Sequence changes in a minibinder against a GNAT family N-acetyltransferase

The target was a GNAT family N-acetyltransferase from Pseudomonadota.

Target sequence: MHEFNENATGYHDGESFAATEKDSHGVVVAGISGYTWGGCCYITYLWVHEHRRGTGVGTALVKLSEDHARSRGCSVAMVASHSFQAPAFYERLGYQRVAEVRNHPVGHSNIVFSKALGDNGT

Starting binder sequence: MTLKEQIEELIKQMKEAVKDNPKAKKEFEEQAEVYEAAIKDPGFTEFAAIELIIIFRSQLRQYKKQQ

A model of the two together, with the target as the first chain:
């Protein structure tokens, strides 16, 4: 898969990323993972411990990932979020809905979001 | 096998697959830290588990083919 995309596009710069937030005891309470490739950032997973939701830690991890993606030269970030996973979170961070896959799973939607990363606002 | 047990097994398989490649080992250890913590969260849902299993199986298959 990776080699096929490189042959089709000429981009060979795929690189993963991950970041965690830990409490004062070193226990991981939130994390984000994804990859960058061809000027694009894809957030593949964001998790916040249930007792840390609503505290701003998820926002901080997304913003950290966006800054990191900008440093790698990315111009766009993408993430998929299910309708039951609070998609308003990404909308509040400036992401826009670009697609919806209904019944993924049955009775719910998987919503694809995209955000232009720009020139770091500078 | 439960969904969490499947995730634990996939993490074990990936750790074994990358153990002799220092760059891949470091990258995977960083990602695994997120996933290992997530599966211990009381709020970890079956749907989140299925998503992780899909991600891990794809990553493991891809890494093994490149070796």
């Amino acid at each position: 898969m990776h080699e096929f995309n490189e042959n089709a596009t000429g981009y060979h710069d795929g690189e993963s990323f991950a970041a965690t937030e830990k409490d004062s005891h070193g226990v991981v309470v939130a994390g984000i993972s994804g990859y960058t490739w061809g000027g694009c950032c894809y957030i593949t997973y964001l998790w916040v411990h249930e007792h840390r939701r609503g505290t701003g830690v998820g926002t901080a991890l997304v913003k950290l990932s966006e800054d990191h993606a900008r440093s790698r030269g990315c111009s766009v970030a993408m993430v998929a979020s299910h309708s039951f996973q609070a998609p308003a979170f990404y909308e509040r961070l400036g992401y826009q809905r670009v697609a919806e896959v209904r019944n993924h799973p049955v009775g719910h939607s998987n919503i694809v979001f995209s955000k232009a990363l720009g020139d770091n606002g500078t | 096998m439960t969904l969490k047990e499947q995730i634990e097994e996939l993490i074990k398989q990936m750790k074994e697959a990358v153990k002799d490649n220092p760059k891949a080992k470091k990258e995977f250890e960083e990602q695994a830290e997120v996933y290992e913590a997530a599966i211990k969260d009381p709020g970890f849902t079956e749907f989140a588990a299925i998503e992780l299993i899909i991600i891990f199986r794809s990553q493991l298959r891809q890494y093994k083919k490149q070796q």

All structures and effects on binding were predicted rather than measured, and they may be mistaken.

Trial 1. The starting binder received p.Val34Thr/p.Asp41Ser. Val34, in helix 2, had rested against target Gly31 and Tyr45. Asp41, in the following loop, had hydrogen-bonded to target Trp47 and the Glu50 backbone, touched His49 and formed a salt bridge with Arg53. The modelled interaction got weaker, and the variant could not be placed reliably. A hydroxyl in a nonpolar contact, or the loss of the aspartate's polar bonds, may have been responsible.

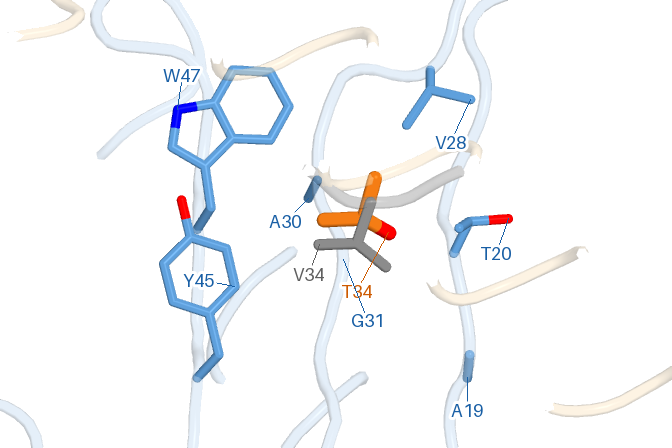
The p.Val34Thr change near target Gly31 and Tyr45, with the old side chain gray, the new one orange and target residues blue. Throughout, dashed lines are the polar contacts of just the one model drawn; only those that persist from model to model count as bonds in the text.

Trial 2. The changes p.Glu27Pro/p.Glu30Phe fell in helix 2, where Glu27 had lain near the similarly charged target Glu15 and Glu30 had grazed target Ala18. This was a poorer predicted binder, with no dependable bound position. Proline lacks the backbone hydrogen that a helix needs for bonding, and may have distorted this one, although the bulky phenylalanine could also have interfered.

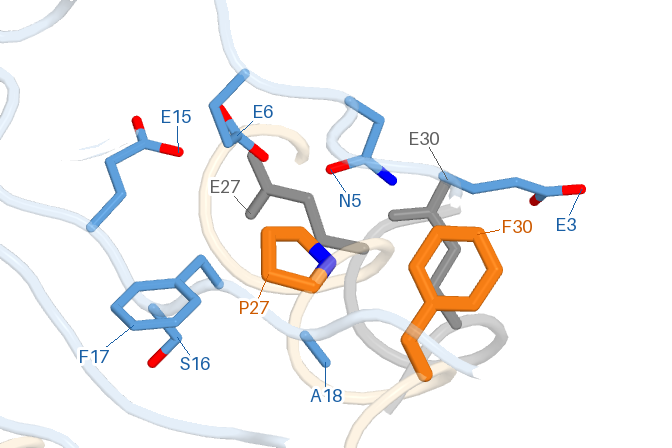
The p.Glu27Pro/p.Glu30Phe changes beside target Glu15, Ser16 and Ala18.

Trial 3. Further along helix 2 came p.Glu33Lys/p.Ala37Val. Glu33 had lain against target Thr20 and Val28 and formed a salt bridge with Lys22, while Ala37 had fitted against target Val28 and Trp47. The modelled interaction weakened and the binder's placement became uncertain. The charge reversal probably turned attraction to Lys22 into repulsion, and the branched valine may have been too large.

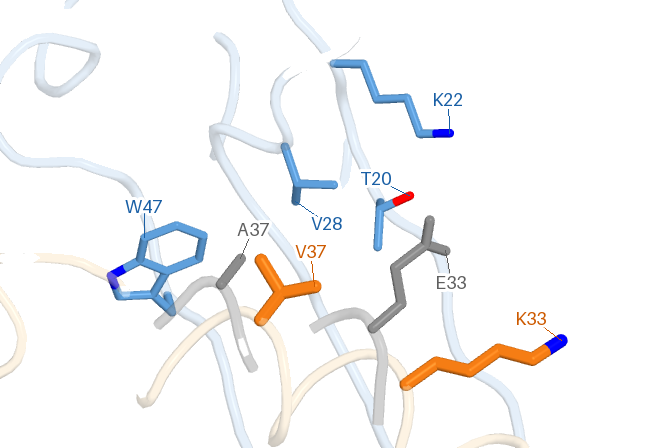
The p.Glu33Lys/p.Ala37Val changes with target Thr20, Lys22, Val28 and Trp47.

Trial 4. This trial combined p.Ala38Ile/p.Asp41Tyr/p.Phe47His. Ala38 had sat against target Tyr45 and Trp47, next to the polar bonds of Asp41, and Phe47 in helix 3 had contacted target His82, Phe84 and Pro105. The result was a far poorer predicted binder, without a reliable binding mode. Two enlarged side chains may have crowded target Trp47, but no single change could be blamed.

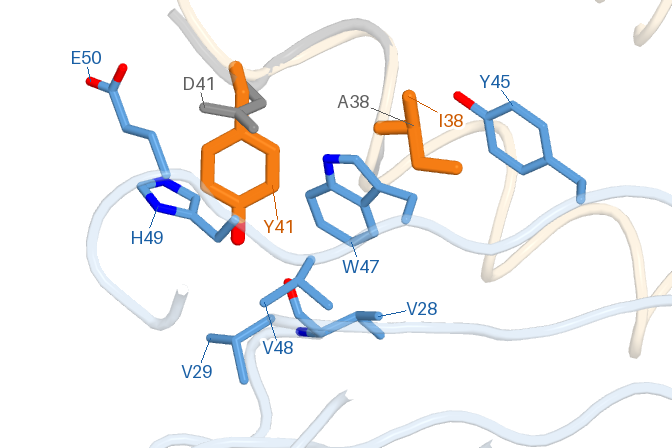
The p.Ala38Ile/p.Asp41Tyr changes near target Tyr45, Trp47 and His49, with the variant superposed on the earlier design's pose.

Trial 5. In helix 3, p.Ala48Gly/p.Gln62Trp replaced an alanine that had skimmed target Tyr45 and a glutamine that had touched target Met1. The modelled interaction was essentially unchanged, and the starting design remained the running best. Gly48 still skimmed Tyr45, and Trp62 found no lasting partner. Binder Phe47 traded target His82 and Phe84 for His108, binder Glu51 lost its hydrogen bond to target His82, and binder Ile55 reached target Thr44. These shifts may have balanced out.

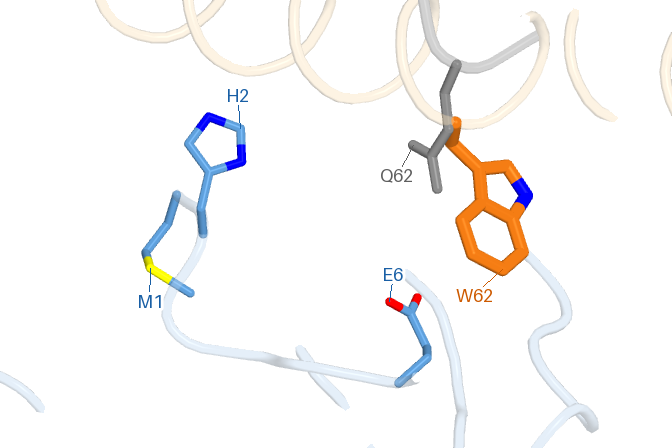
The p.Gln62Trp change near target Met1, His2 and Glu6.

Trial 6. The single change p.Ala37Lys replaced the methyl group that had nestled against target Val28 and Trp47. It gave a poorer predicted binder whose position on the target was unresolved. A long, charged side chain probably suited neither the limited room nor the nonpolar surroundings. The valine in trial 3 was also consistent with a size limit here.

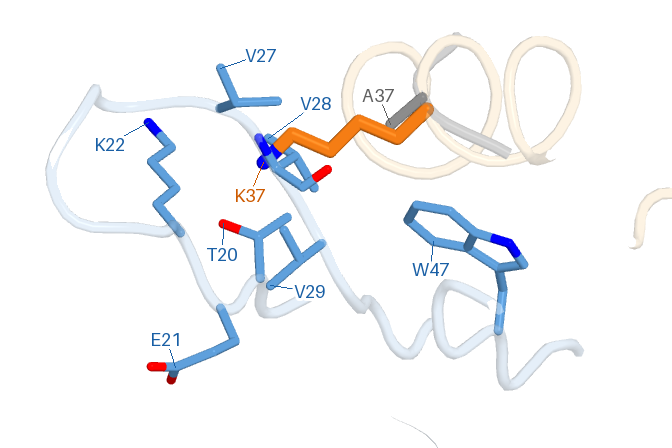
The p.Ala37Lys change beside target Val28 and Trp47, with the variant overlaid on the earlier design's pose.

Trial 7. The changes p.Ala38Gln/p.Asp41Glu/p.Phe47Leu revisited the alanine beside target Tyr45, the aspartate bonded to target Trp47 and the phenylalanine beside target Phe84. The modelled interaction got weaker, and no trustworthy arrangement emerged. Glutamate preserved the charge at binder position 41, but its extra length may have misaligned the hydrogen bonds. Either accompanying change could also have contributed.

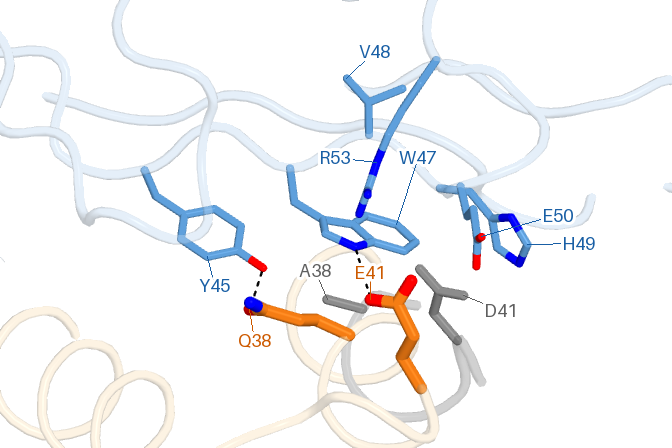
The p.Ala38Gln/p.Asp41Glu changes with target Tyr45, Trp47, Glu50 and Arg53.

Trial 8. On its own, p.Ala38Ser added a hydroxyl to the residue lying against target Tyr45 and Trp47. The variant was a better predicted binder and became the running best. Ser38 kept both contacts and gained a hydrogen bond to Tyr45, although binder Phe47 no longer packed against target His82. Serine was probably small enough to preserve the fit while offering the tyrosine a polar partner.

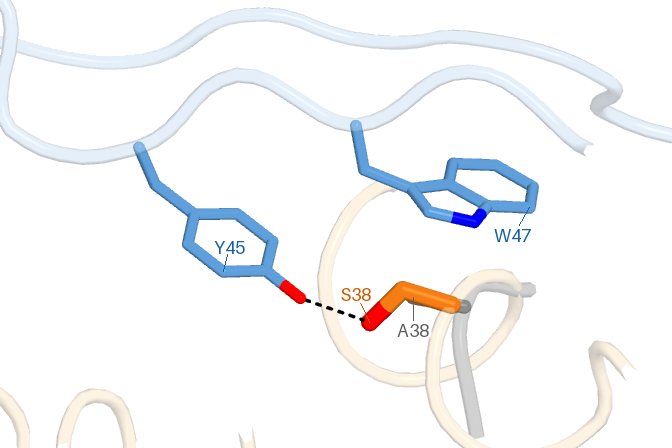
The p.Ala38Ser change against target Tyr45 and Trp47.

Trial 9. The Ser38 design received p.Glu33Asn/p.Val34Met/p.Pro42Val. Glu33 had paired with target Lys22, Val34 had covered target Gly31 and Tyr45, and Pro42 in the loop had brushed target His49 and Glu50. The modelled interaction became much weaker, leaving the bound geometry uncertain. Loss of the salt bridge, a longer side chain at position 34 and a looser loop were all plausible causes.

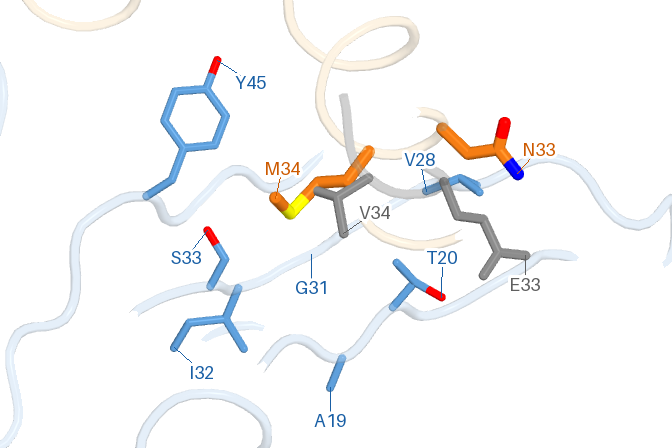
The p.Glu33Asn/p.Val34Met changes near target Thr20, Val28, Gly31 and Tyr45.

Trial 10. The pair p.Ile7Val/p.Gln62Ser shortened two binder side chains. Ile7, in helix 1, had made no lasting target contact, and Gln62 by then only grazed target His2. The modelled interaction got stronger, and both changes entered the running best. Neither new residue held on to the target, but binder Gln31 now lay against target Ser33 and hydrogen-bonded to the Gly34 backbone. Any benefit was probably indirect, perhaps through a small shift in how the binder sat.

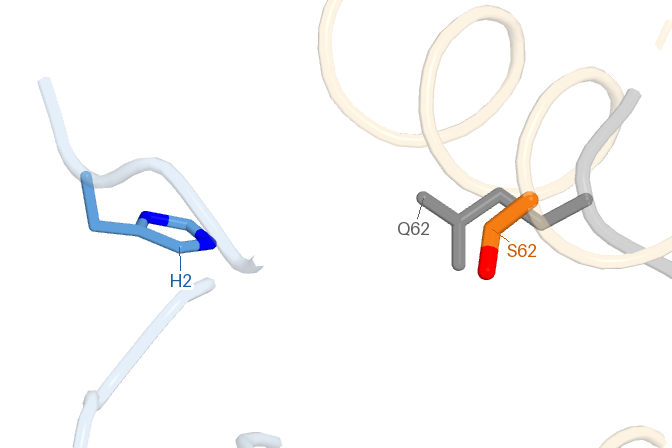
The p.Gln62Ser change near target His2.

Trial 11. With p.Glu33Gln/p.Ser38Lys, the binder exchanged the glutamate paired with target Lys22 and the serine bonded to target Tyr45. A far poorer predicted binder resulted, and it could not be positioned with confidence. Glutamine kept the length of glutamate but not its charge, while lysine probably overfilled the space beside target Tyr45 and Trp47.

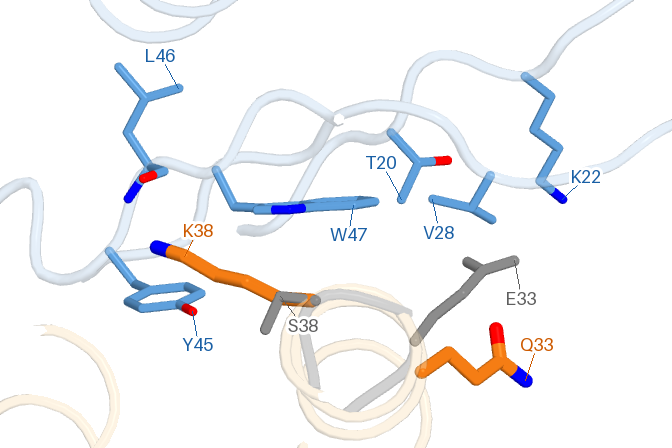
The p.Glu33Gln/p.Ser38Lys changes near target Lys22, Tyr45 and Trp47, with the variant superposed on the earlier design's pose.

Trial 12. Next came p.Glu8Ile/p.Phe47Asn/p.Glu51Gln. Glu8, in helix 1, had no steady partner on the target. Phe47 had contacted target Phe84, Pro105 and His108, and Glu51 had hydrogen-bonded to target His82. This was a better predicted binder, and all three changes were carried forward. Ile8 stayed clear of the target and Asn47 only brushed His82, but Gln51 hydrogen-bonded to the target Thr44 backbone and lay against Tyr45. Its amide, which can donate as well as accept hydrogen bonds, may have suited that strand, though it was not tested alone.

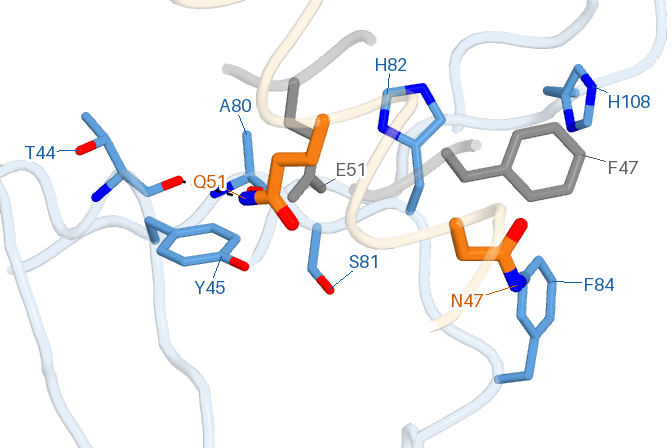
The p.Phe47Asn/p.Glu51Gln changes with target Thr44, Tyr45, His82 and Phe84.

Trial 13. The change p.Ile39Leu affected a helix 2 residue with no persistent target contact. Predicted binding stayed about level, and the running best kept isoleucine. Leu39 likewise made no steady contact, so exchanging similar hydrophobic residues here apparently mattered little.

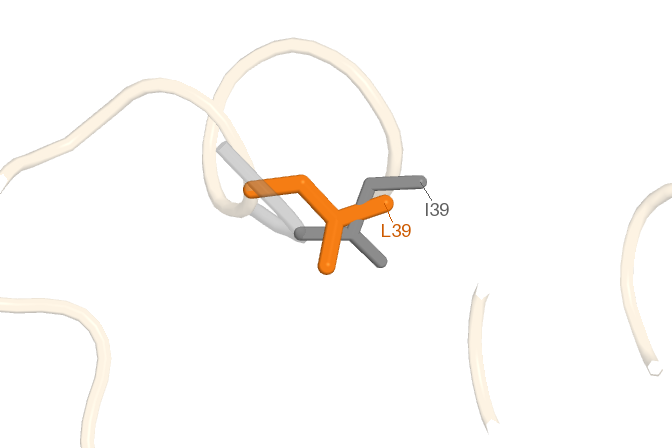
The p.Ile39Leu change, with no target residue near enough to be drawn.

Trial 14. Three binder side chains were shortened by p.Glu27Ala/p.Glu33Asp/p.Ile50Ala. Glu27 had rested on target Ser16, Glu33 on target Thr20 and Val28 while pairing with Lys22, and Ile50 of helix 3 on target His108. The modelled interaction got weaker, so the changes were dropped. Ala27 and Asp33 now only grazed the target, and Ala50 lost its contact. Despite keeping the charge, Asp33 formed no salt bridge, which suggested that reach mattered too.

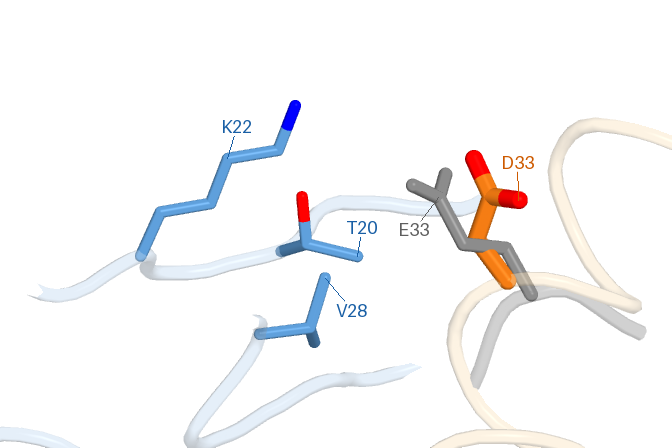
The p.Glu33Asp change with target Thr20, Lys22 and Val28.

Trial 15. The changes p.Glu30Ala/p.Phe56Leu/p.Ser58Asp replaced a glutamate that had lightly touched target Ser16 and Ala18, and two helix 3 residues without steady target contacts. The modelled interaction became far stronger, making this the running best. Ala30 still grazed Ala18, Leu56 and Asp58 made no lasting contact, and binder Ile55 gained a contact with target Tyr45. The helices may have settled differently, but the contacts did not explain so large a gain.

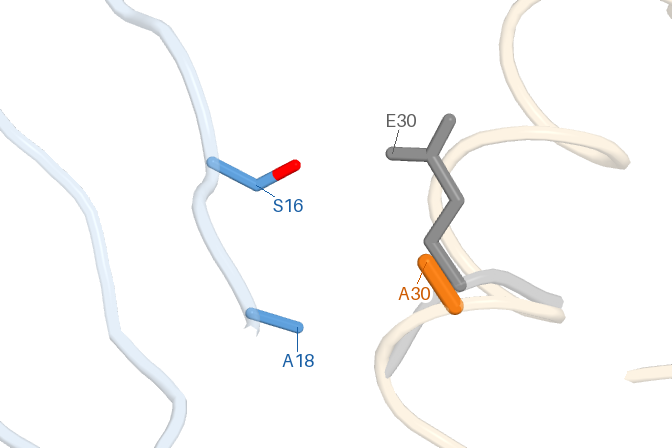
The p.Glu30Ala change near target Ser16 and Ala18.

Trial 16. In helix 2, p.Tyr35Gln replaced an aromatic ring that had lain against target Tyr45. The variant was a poorer predicted binder and was not kept. Gln35 still touched Tyr45, but binder Ile55 no longer did. The ring probably offered a broader packing surface and helped hold the neighbouring helix in place.

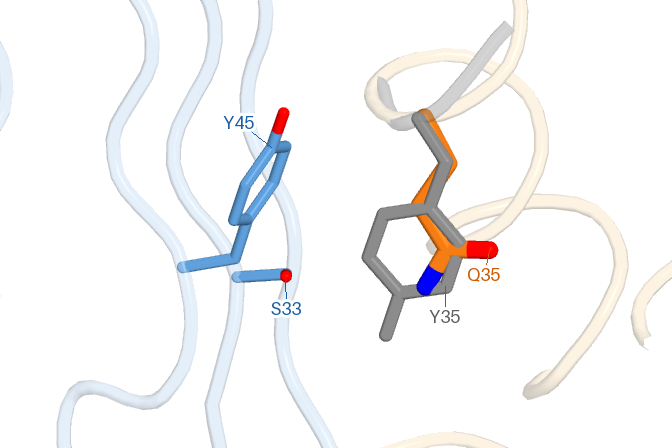
The p.Tyr35Gln change with target Ser33 and Tyr45.

The best design overall was that of trial 15, which accumulated the changes from trials 8, 10, 12 and 15. It was a far better predicted binder than the starting design, and its interface was modelled with confidence.

Final binder sequence: MTLKEQVIELIKQMKEAVKDNPKAKKEFEAQAEVYEASIKDPGFTENAAIQLIIILRDQLRSYKKQQ

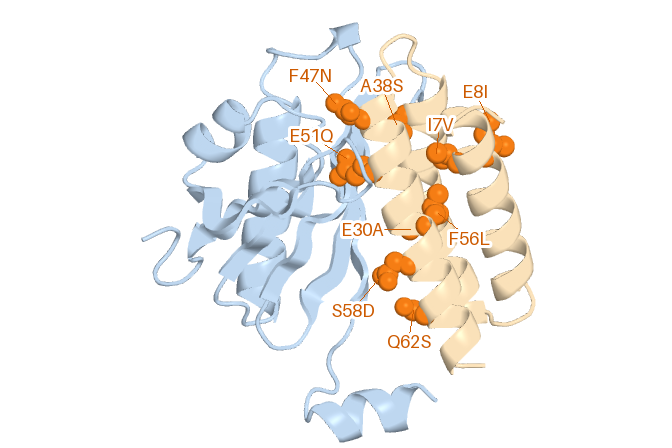
The final complex, with the target pale blue, the binder pale orange and side chains that differ from the start as orange spheres.

The predictions favored a binder that closely surrounded target Tyr45 and Trp47. Binder Val34, Tyr35, Ser38, Gln51, Leu52 and Ile55 all lay against Tyr45, while Ala37, Ser38 and Asp41 met Trp47. Single changes supported an aromatic ring over glutamine at binder position 35, alanine over lysine at 37, and a small hydrogen-bonding serine over alanine at 38.

Evidence from combined changes was less direct. It favored a glutamate at binder position 33 that could reach target Lys22, a compact hydrophobic residue at 34, and an aspartate at 41 bonded to target Trp47 and the Glu50 backbone. It also supported an amide at 51 for the target Thr44 backbone and a hydrophobic side chain at 50 for target Pro105 and His108, whereas the aromatic ring at 47 was dispensable. The predictions argued against large or positively charged side chains at 37 and 38, against shortening, neutralizing or reversing the charge of Glu33, and against proline within helix 2.